Biochemist: The target is the UPF0235 protein Metev_0115 from Methanosarcinaceae, with this sequence: MSLEDAVRKSDNLVVIDISVTPNSKTINVPDNYNQWRNRIEVKLTQKAESGKANNQLIENFSEFFGVNKSSIKITSGEKSSQKSVSVKGLSYDDAVSILKSGLNDLNDL

The starting minibinder is: SLIERVENVIEQLEELFQKVEDEEAKRLVLSMINFFKNRLEYLKNLEANGESDEWTIEELEEDAKEAEEFIKEMMEELKKSQ

This is the structural model for those sequences.
Amino acid sequence: MSLEDAVRKSDNLVVIDISVTPNSKTINVPDNYNQWRNRIEVKLTQKAESGKANNQLIENFSEFFGVNKSSIKITSGEKSSQKSVSVKGLSYDDAVSILKSGLNDLNDL
Amino acid sequence: SLIERVENVIEQLEELFQKVEDEEAKRLVLSMINFFKNRLEYLKNLEANGESDEWTIEELEEDAKEAEEFIKEMMEELKKSQ
């Protein structure tokens, strides 16, 4: 299992499988790839209530991919830490490339 | 408690990590350790703030059960290799 397997092409969009840790000390979008769950790990500072973490997730993916917030939708797991997110106007290859680049930058210790 | 269960899972996964020789299996076990360490920190933050979260508790109990079954199976396989 690899990062490529957490991303799928669907019609005019890509779908990314993620695992969210809310109420964290920092925002990390993306934070890591988790092989056990085959999901992109994400850390958010907002709480898992009243859509706060979900709104923060959408905003940070919008900034990370450089697309409008309206292009981003939670398609699965609205009330779950295991979510899927769709992104319009992004190719599969660009999504994978951008995710890999973002994760490599975080691995600088 | 769930915190104690998750702490125990992490300890067992760390023991398993030291015993497993296959590099792919080591990466898998490490990803499990990282997952549970993140969840443990989150649970401790909830407890410290007097908060609750409906997303996480039921999901994490099932995650811990799945990890415990995996650890049992892997430890049995390691014993067969002795």

Structural biologist: All the structures and effects we discuss come from computational predictions, not from measurements.

Biochemist: With the starting design as the reference, what do the binder replacements M32L and E51Q do?

Structural biologist: The variant ranks worse. Leucine rests against target W36 as methionine does. In the binder's loop, glutamine keeps the hydrogen bond to target N23 but loses glutamate's salt bridge and packing with target K47. The missing charge is a plausible cause, though the replacements are not tested separately.

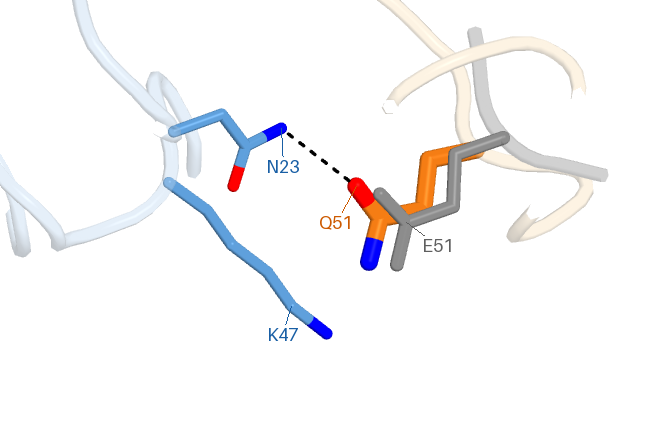
E51Q near target N23 and K47, with the old side chain in gray, the new one in orange and target residues in blue. These views use one predicted model apiece and draw its polar contacts as dashes; a bond that most other predictions lack is treated as absent in the text.

Biochemist: What about V9I with Y42F?

Structural biologist: This pair comes out ahead in the prediction and becomes the reference. Binder position 9, in helix 1, has no stable contact with the target either way. In helix 2, phenylalanine lies against target P22 and N23 just as tyrosine does, so the hydroxyl looks dispensable. Binder S52 and E54 also gain contacts with target E49, and E54 forms a backbone hydrogen bond with target A48. Neither replacement can take the credit alone.

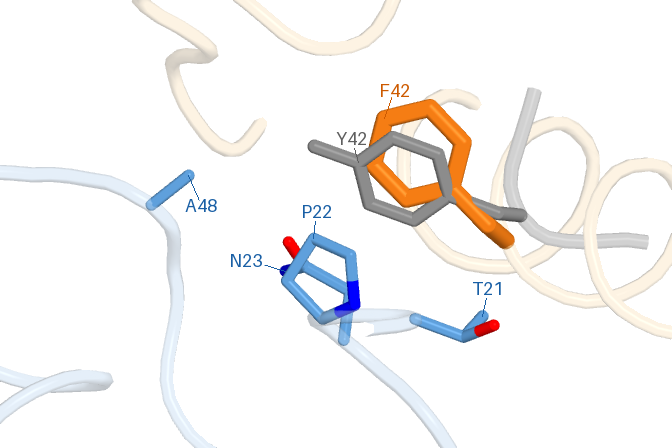
Y42F beside target T21, P22, N23 and A48.

Biochemist: How do S31Y and E59H fare on that background?

Structural biologist: They rank far worse. In the reference, binder S31 nestles against target N34 and Q35 and bonds to the W36 backbone, while binder E59 hydrogen-bonds to target S80 and S81. The variant cannot be placed reliably on the target, so I can only suggest that bulky rings fit these polar sites poorly.

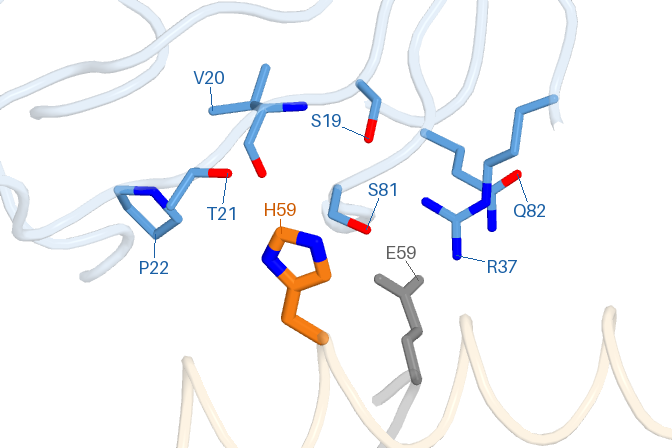
E59H with target residues including S19, R37, S81 and Q82.

Biochemist: And D63L with A67V, in helix 3?

Structural biologist: The predicted effect is negative. Both new side chains touch target W36, and leucine also meets target R37, but the salt bridge from binder D63 to that arginine is gone. Binder E59 also loses part of its hold on target S80 and S81. The added nonpolar contact apparently fails to repay the polar losses.

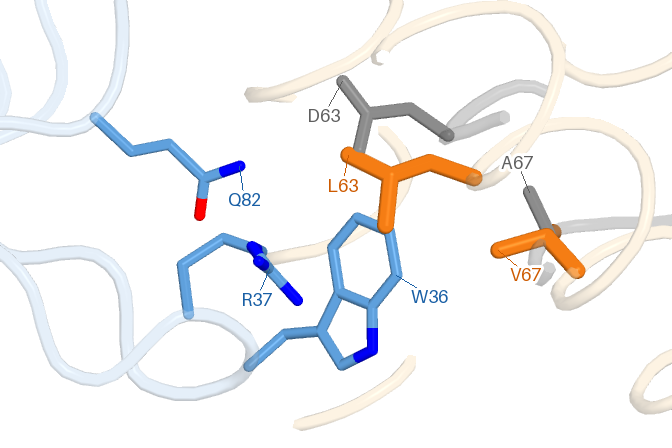
D63L and A67V near target W36, R37 and Q82.

Biochemist: What happens with S31T and A67I?

Structural biologist: The ranking is about the same, so the reference stays. Threonine keeps a small hydroxyl side chain and hydrogen-bonds along target Y33 to Q35. Isoleucine reaches target W36, which alanine only grazes. Elsewhere, binder N38 gains contacts while binder E51 loses its salt bridge to target K47, so gains and losses may cancel.

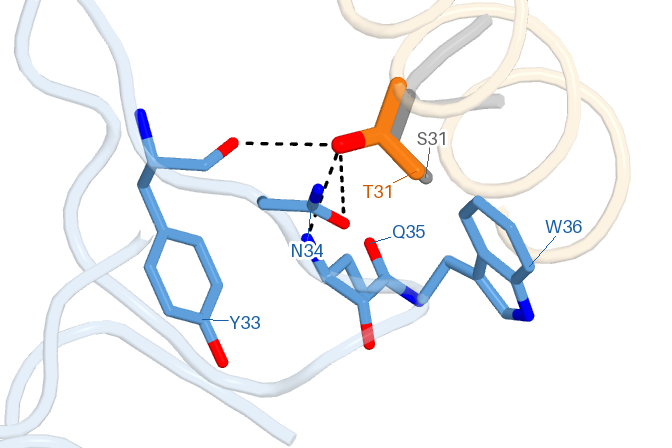
S31T alongside target Y33, N34, Q35 and W36.

Biochemist: Suppose helix 2 carries R39Y and N45E.

Structural biologist: That is predicted to weaken binding. Binder R39 hydrogen-bonds to target S19, T21, S81 and the V20 backbone. Tyrosine retains the bonds to S19 and V20 only, presumably because a hydroxyl cannot match arginine's spread of donors. Binder position 45 trades a bond to the target N23 backbone for a salt bridge with target K25, which does not rescue the pair.

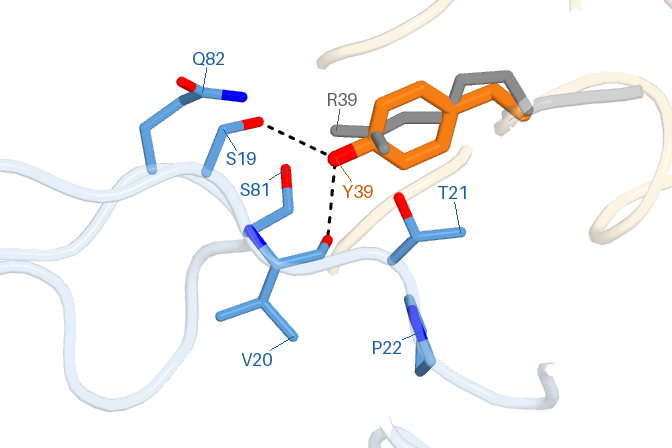
R39Y among target S19, V20, T21 and S81.

Biochemist: What is the effect of W55E with E59M?

Structural biologist: The variant falls far behind in the prediction. Binder W55 spreads its ring over target A48, K79 and S80, whereas glutamate hardly reaches K79. Methionine cannot reproduce the hydrogen bonds from binder E59 to target S80 and S81. Helix 3 seems to lose its packing and its polar anchor on this patch together.

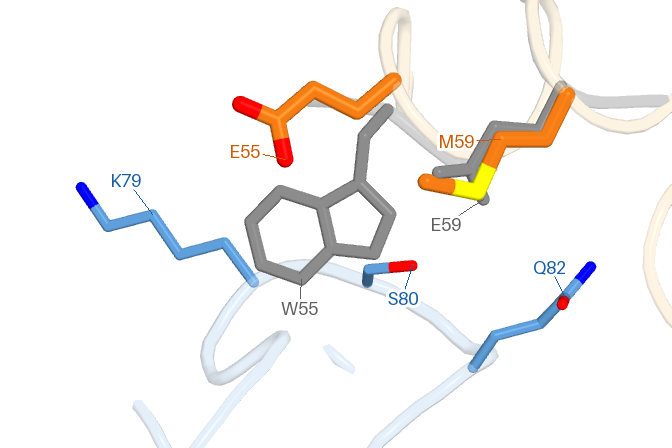
W55E and E59M near target K79, S80 and Q82, with the old binder laid onto the new pose.

Biochemist: And S52N with E59N?

Structural biologist: The predicted effect is strongly negative. Binder position 52 loses its hydrogen bond to target E49. Asparagine at 59, shorter than glutamate and uncharged, only brushes target S80, and binder R39 lets go of its bond to target T21. Every variant replacing E59 so far does badly, which suggests that it matters, although each carries another replacement.

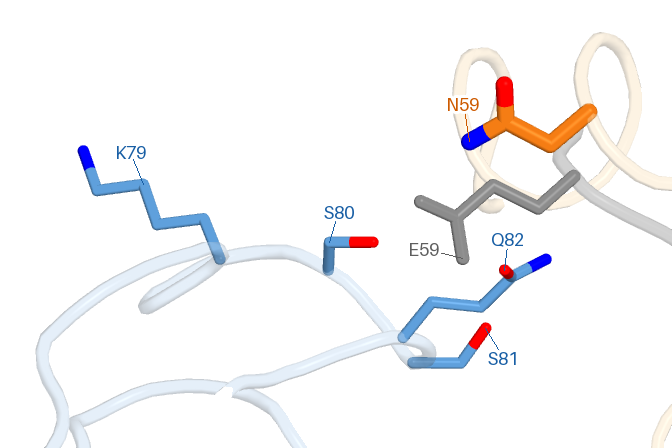
E59N facing target K79, S80, S81 and Q82.

Biochemist: Where does S31N with F42I land?

Structural biologist: It ranks far worse. Asparagine still touches target N34 and Q35, but the hydrogen bonds seen with serine disappear. Isoleucine meets target T21 instead of P22 and N23, perhaps because a branched chain cannot cover the proline as a flat ring does. Either change could be responsible.

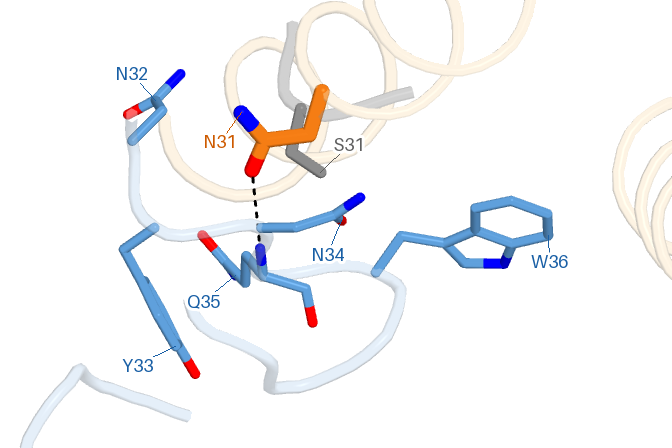
S31N beside the target stretch from N32 to W36.

Biochemist: What does E54V do by itself?

Structural biologist: It is predicted to strengthen binding, and it joins V9I and Y42F in the reference. At the start of helix 3, binder E54 sits against target E49, another acid. Valine keeps that contact without the charge, so relief of repulsion is a reasonable inference. The backbone hydrogen bond moves from target A48 to E49. Farther off, binder N38 gains contact with target K43, binder E51 bonds to target N23, and binder S31 switches its hydrogen bonding from target N34 and W36 to Q35.

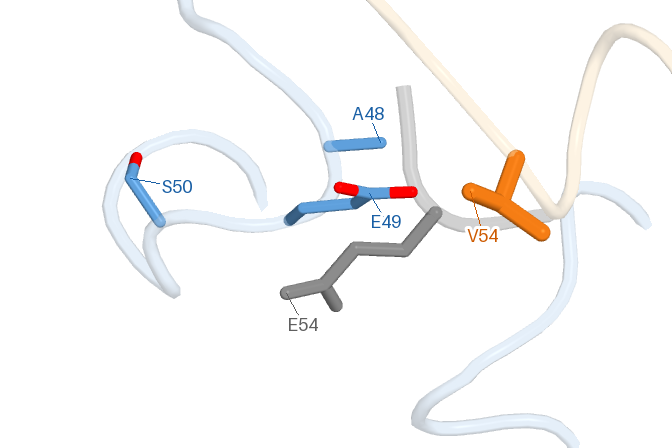
E54V next to target A48, E49 and S50.

Biochemist: From there, how about S31R and A67E?

Structural biologist: That variant comes out far behind, and the prediction gives no dependable arrangement of the complex. Arginine may be too large for serine's place against target N34 and Q35, and glutamate would bring a charge near the ring of target W36. Both ideas rest only on the reference structure.

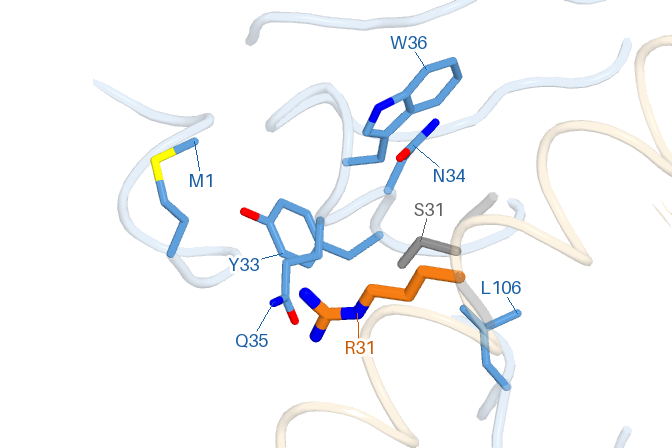
S31R near target Y33, N34, Q35 and W36, with the variant laid onto the earlier design's pose.

Biochemist: And N45R alone?

Structural biologist: It ranks worse. Arginine preserves asparagine's hydrogen bond to the target N23 backbone but brings a positive charge up against target K25, which is probably unfavorable. Binder N38 also loses contact with target T21 and K43.

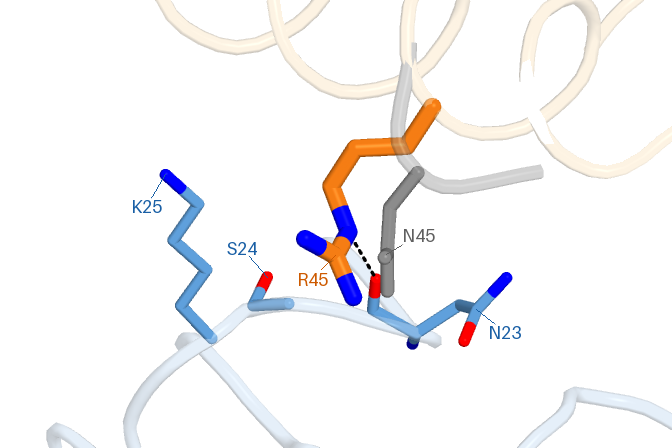
N45R beside target N23, S24 and K25.

Biochemist: What follows from E21K with T56M?

Structural biologist: Binding is predicted to weaken greatly. Binder position 21 lies in a loop and makes no lasting target contact with either side chain. Binder T56 rests on target P22, and methionine extends to target S81 as well, while binder N38 again loses target T21 and K43. The longer chain may nudge the binder out of place, but the contacts do not clearly explain so large a drop.

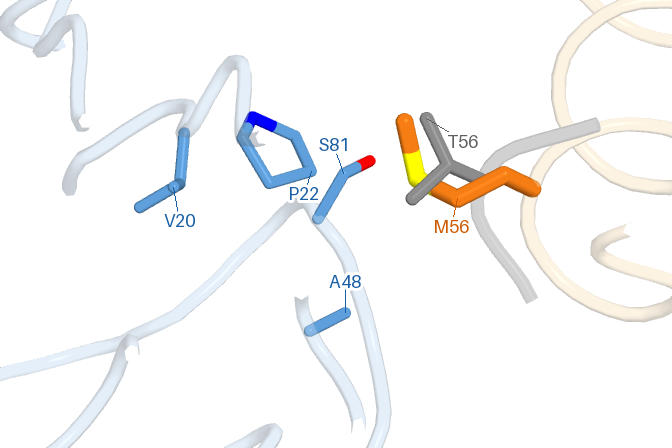
T56M among target V20, P22, A48 and S81.

Biochemist: How do E66D and K80A compare with the reference?

Structural biologist: They come out about level and are not kept. Aspartate maintains the salt bridge to target R37, so charge seems to matter more than length here. Binder position 80 does not engage the target as lysine or alanine.

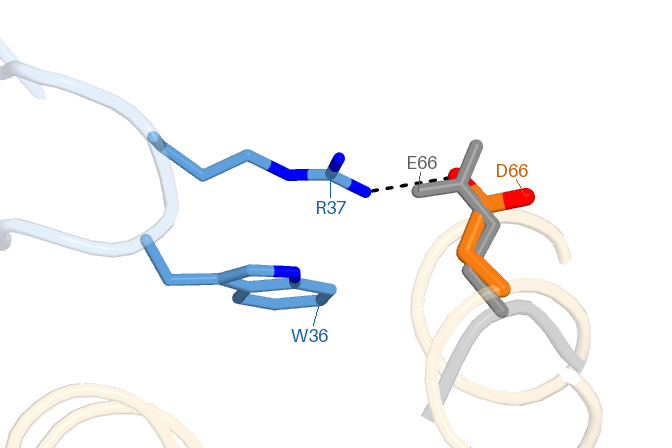
E66D near target W36 and R37.

Biochemist: What about R27N, in helix 2?

Structural biologist: The predicted effect is negative. Both side chains only skim target Q35, so the local contacts offer no explanation. Elsewhere, binder S31 returns to its earlier hydrogen bonds and binder N38 loses target T21 and K43, the same shift seen with N45R and with E21K plus T56M.

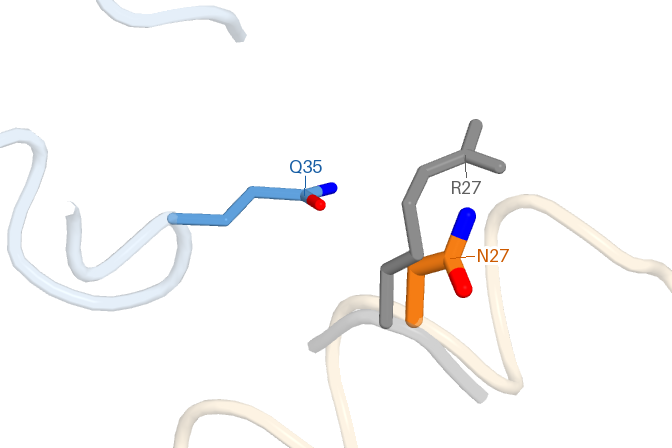
R27N next to target Q35.

Biochemist: And if R27N comes with N34R in the binder?

Structural biologist: Then the ranking is essentially unchanged, and the reference stands. Binder position 27 remains at the fringe of target Q35. Binder N34 hydrogen-bonds to target N32 and touches target L106, while arginine makes only a glancing contact with N32. These contacts do not show why the cost of R27N disappears.

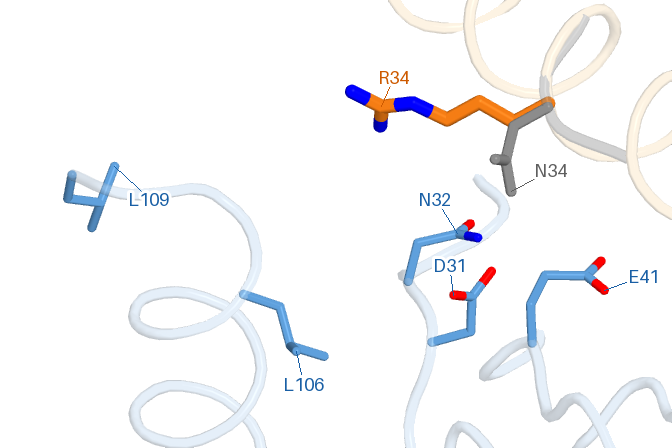
N34R with target D31, N32, E41, L106 and L109.

Biochemist: What does N34R do on its own?

Structural biologist: Its predicted effect is neutral, so it is not carried forward. The bond to target N32 and the contact with target L106 are again lost, which suggests that they contribute little. Nor does arginine show any benefit of its own.

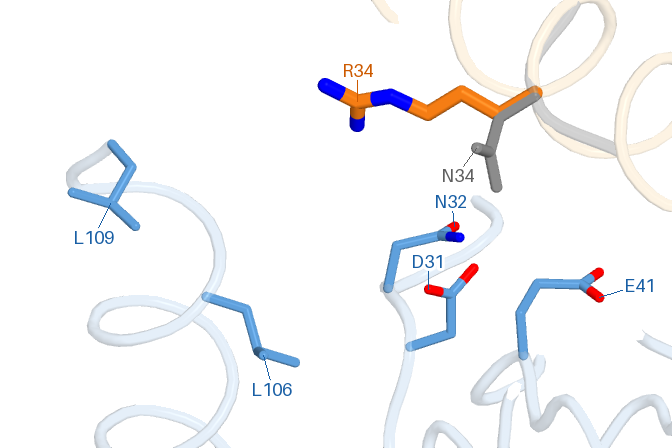
N34R alone, near target D31, N32, E41 and L106.

Biochemist: How does E24Y fare?

Structural biologist: It ranks about even with the reference, which stays. The backbone at binder position 24 still hydrogen-bonds to target Q35, and ring packing takes the place of glutamate's side-chain bond to that residue. That looks like an even exchange.

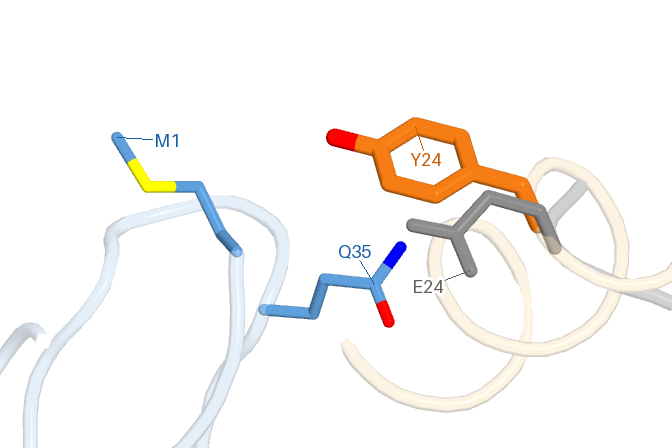
E24Y beside target M1 and Q35.

Biochemist: What about L30R with D53Y?

Structural biologist: The pair comes out behind in the prediction. Binder L30 lightly touches target L106 and N107, whereas arginine finds no regular partner. Tyrosine removes a negative charge near target E49 and lies against target K47 and A48. However, binder E51 loses its bond to target N23, and binder T56 loses target P22. The ring may disturb the binder's loop, though its effect cannot be separated from that of L30R.

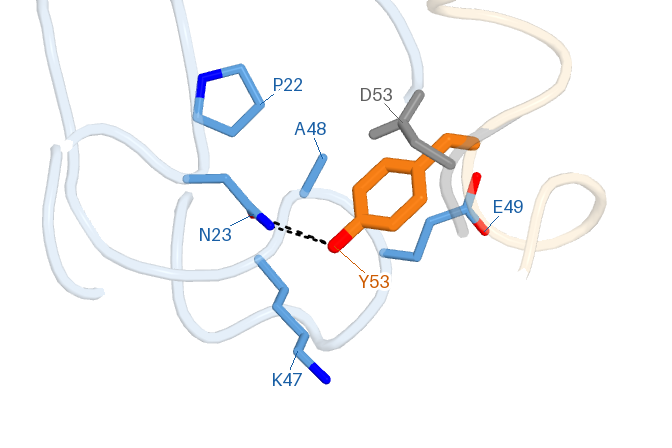
D53Y among target P22, N23, K47, A48 and E49.

Biochemist: Which design is best overall?

Structural biologist: The one carrying V9I, Y42F and E54V. It ranks far better than the start and has a confidently predicted interface. Its sequence is: SLIERVENIIEQLEELFQKVEDEEAKRLVLSMINFFKNRLEFLKNLEANGESDVWTIEELEEDAKEAEEFIKEMMEELKKSQ

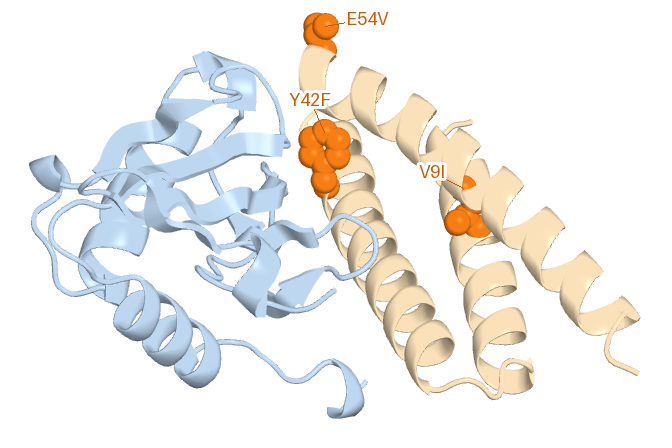
The whole final complex, with the target in pale blue, the binder in pale orange and the side chains that differ from the start as orange spheres.

Biochemist: So what does this target want from a binder?

Structural biologist: The predictions favor a polar center flanked by aromatic packing, supplied by helices 2 and 3 and the loop between them. At the center, binder R39 bonds to target S19, T21 and S81, and binder E59 to target S80 and S81, so long, charged hydrogen-bonding side chains appear preferred. Binder F42 covers target P22 and N23, and binder W55 covers target A48, E49 and K79. On the other flank, the nonpolar binder residues L28, M32, F35 and F36 gather around target W36, with a small serine or threonine nearby at binder position 31.

They also favor complementary charges: acids at binder positions 63 and 66 for target R37, an acid at 51 for target K47, and an uncharged valine at 54 beside target E49, the only gain traced to a single replacement. Binder positions 24, 34 and 80 tolerate the alternatives tried, and 66 accepts the shorter acid.

They disfavor arginine at binder position 45 beside target K25 and, for unclear reasons, R27N alone. Variants also fall behind when they put tyrosine, arginine or asparagine at 31, lengthen 56, remove the ring at 42 or 55, or give up the charge at 39, 51, 59 or 63. Those warnings come from paired replacements, so each position's share remains an inference.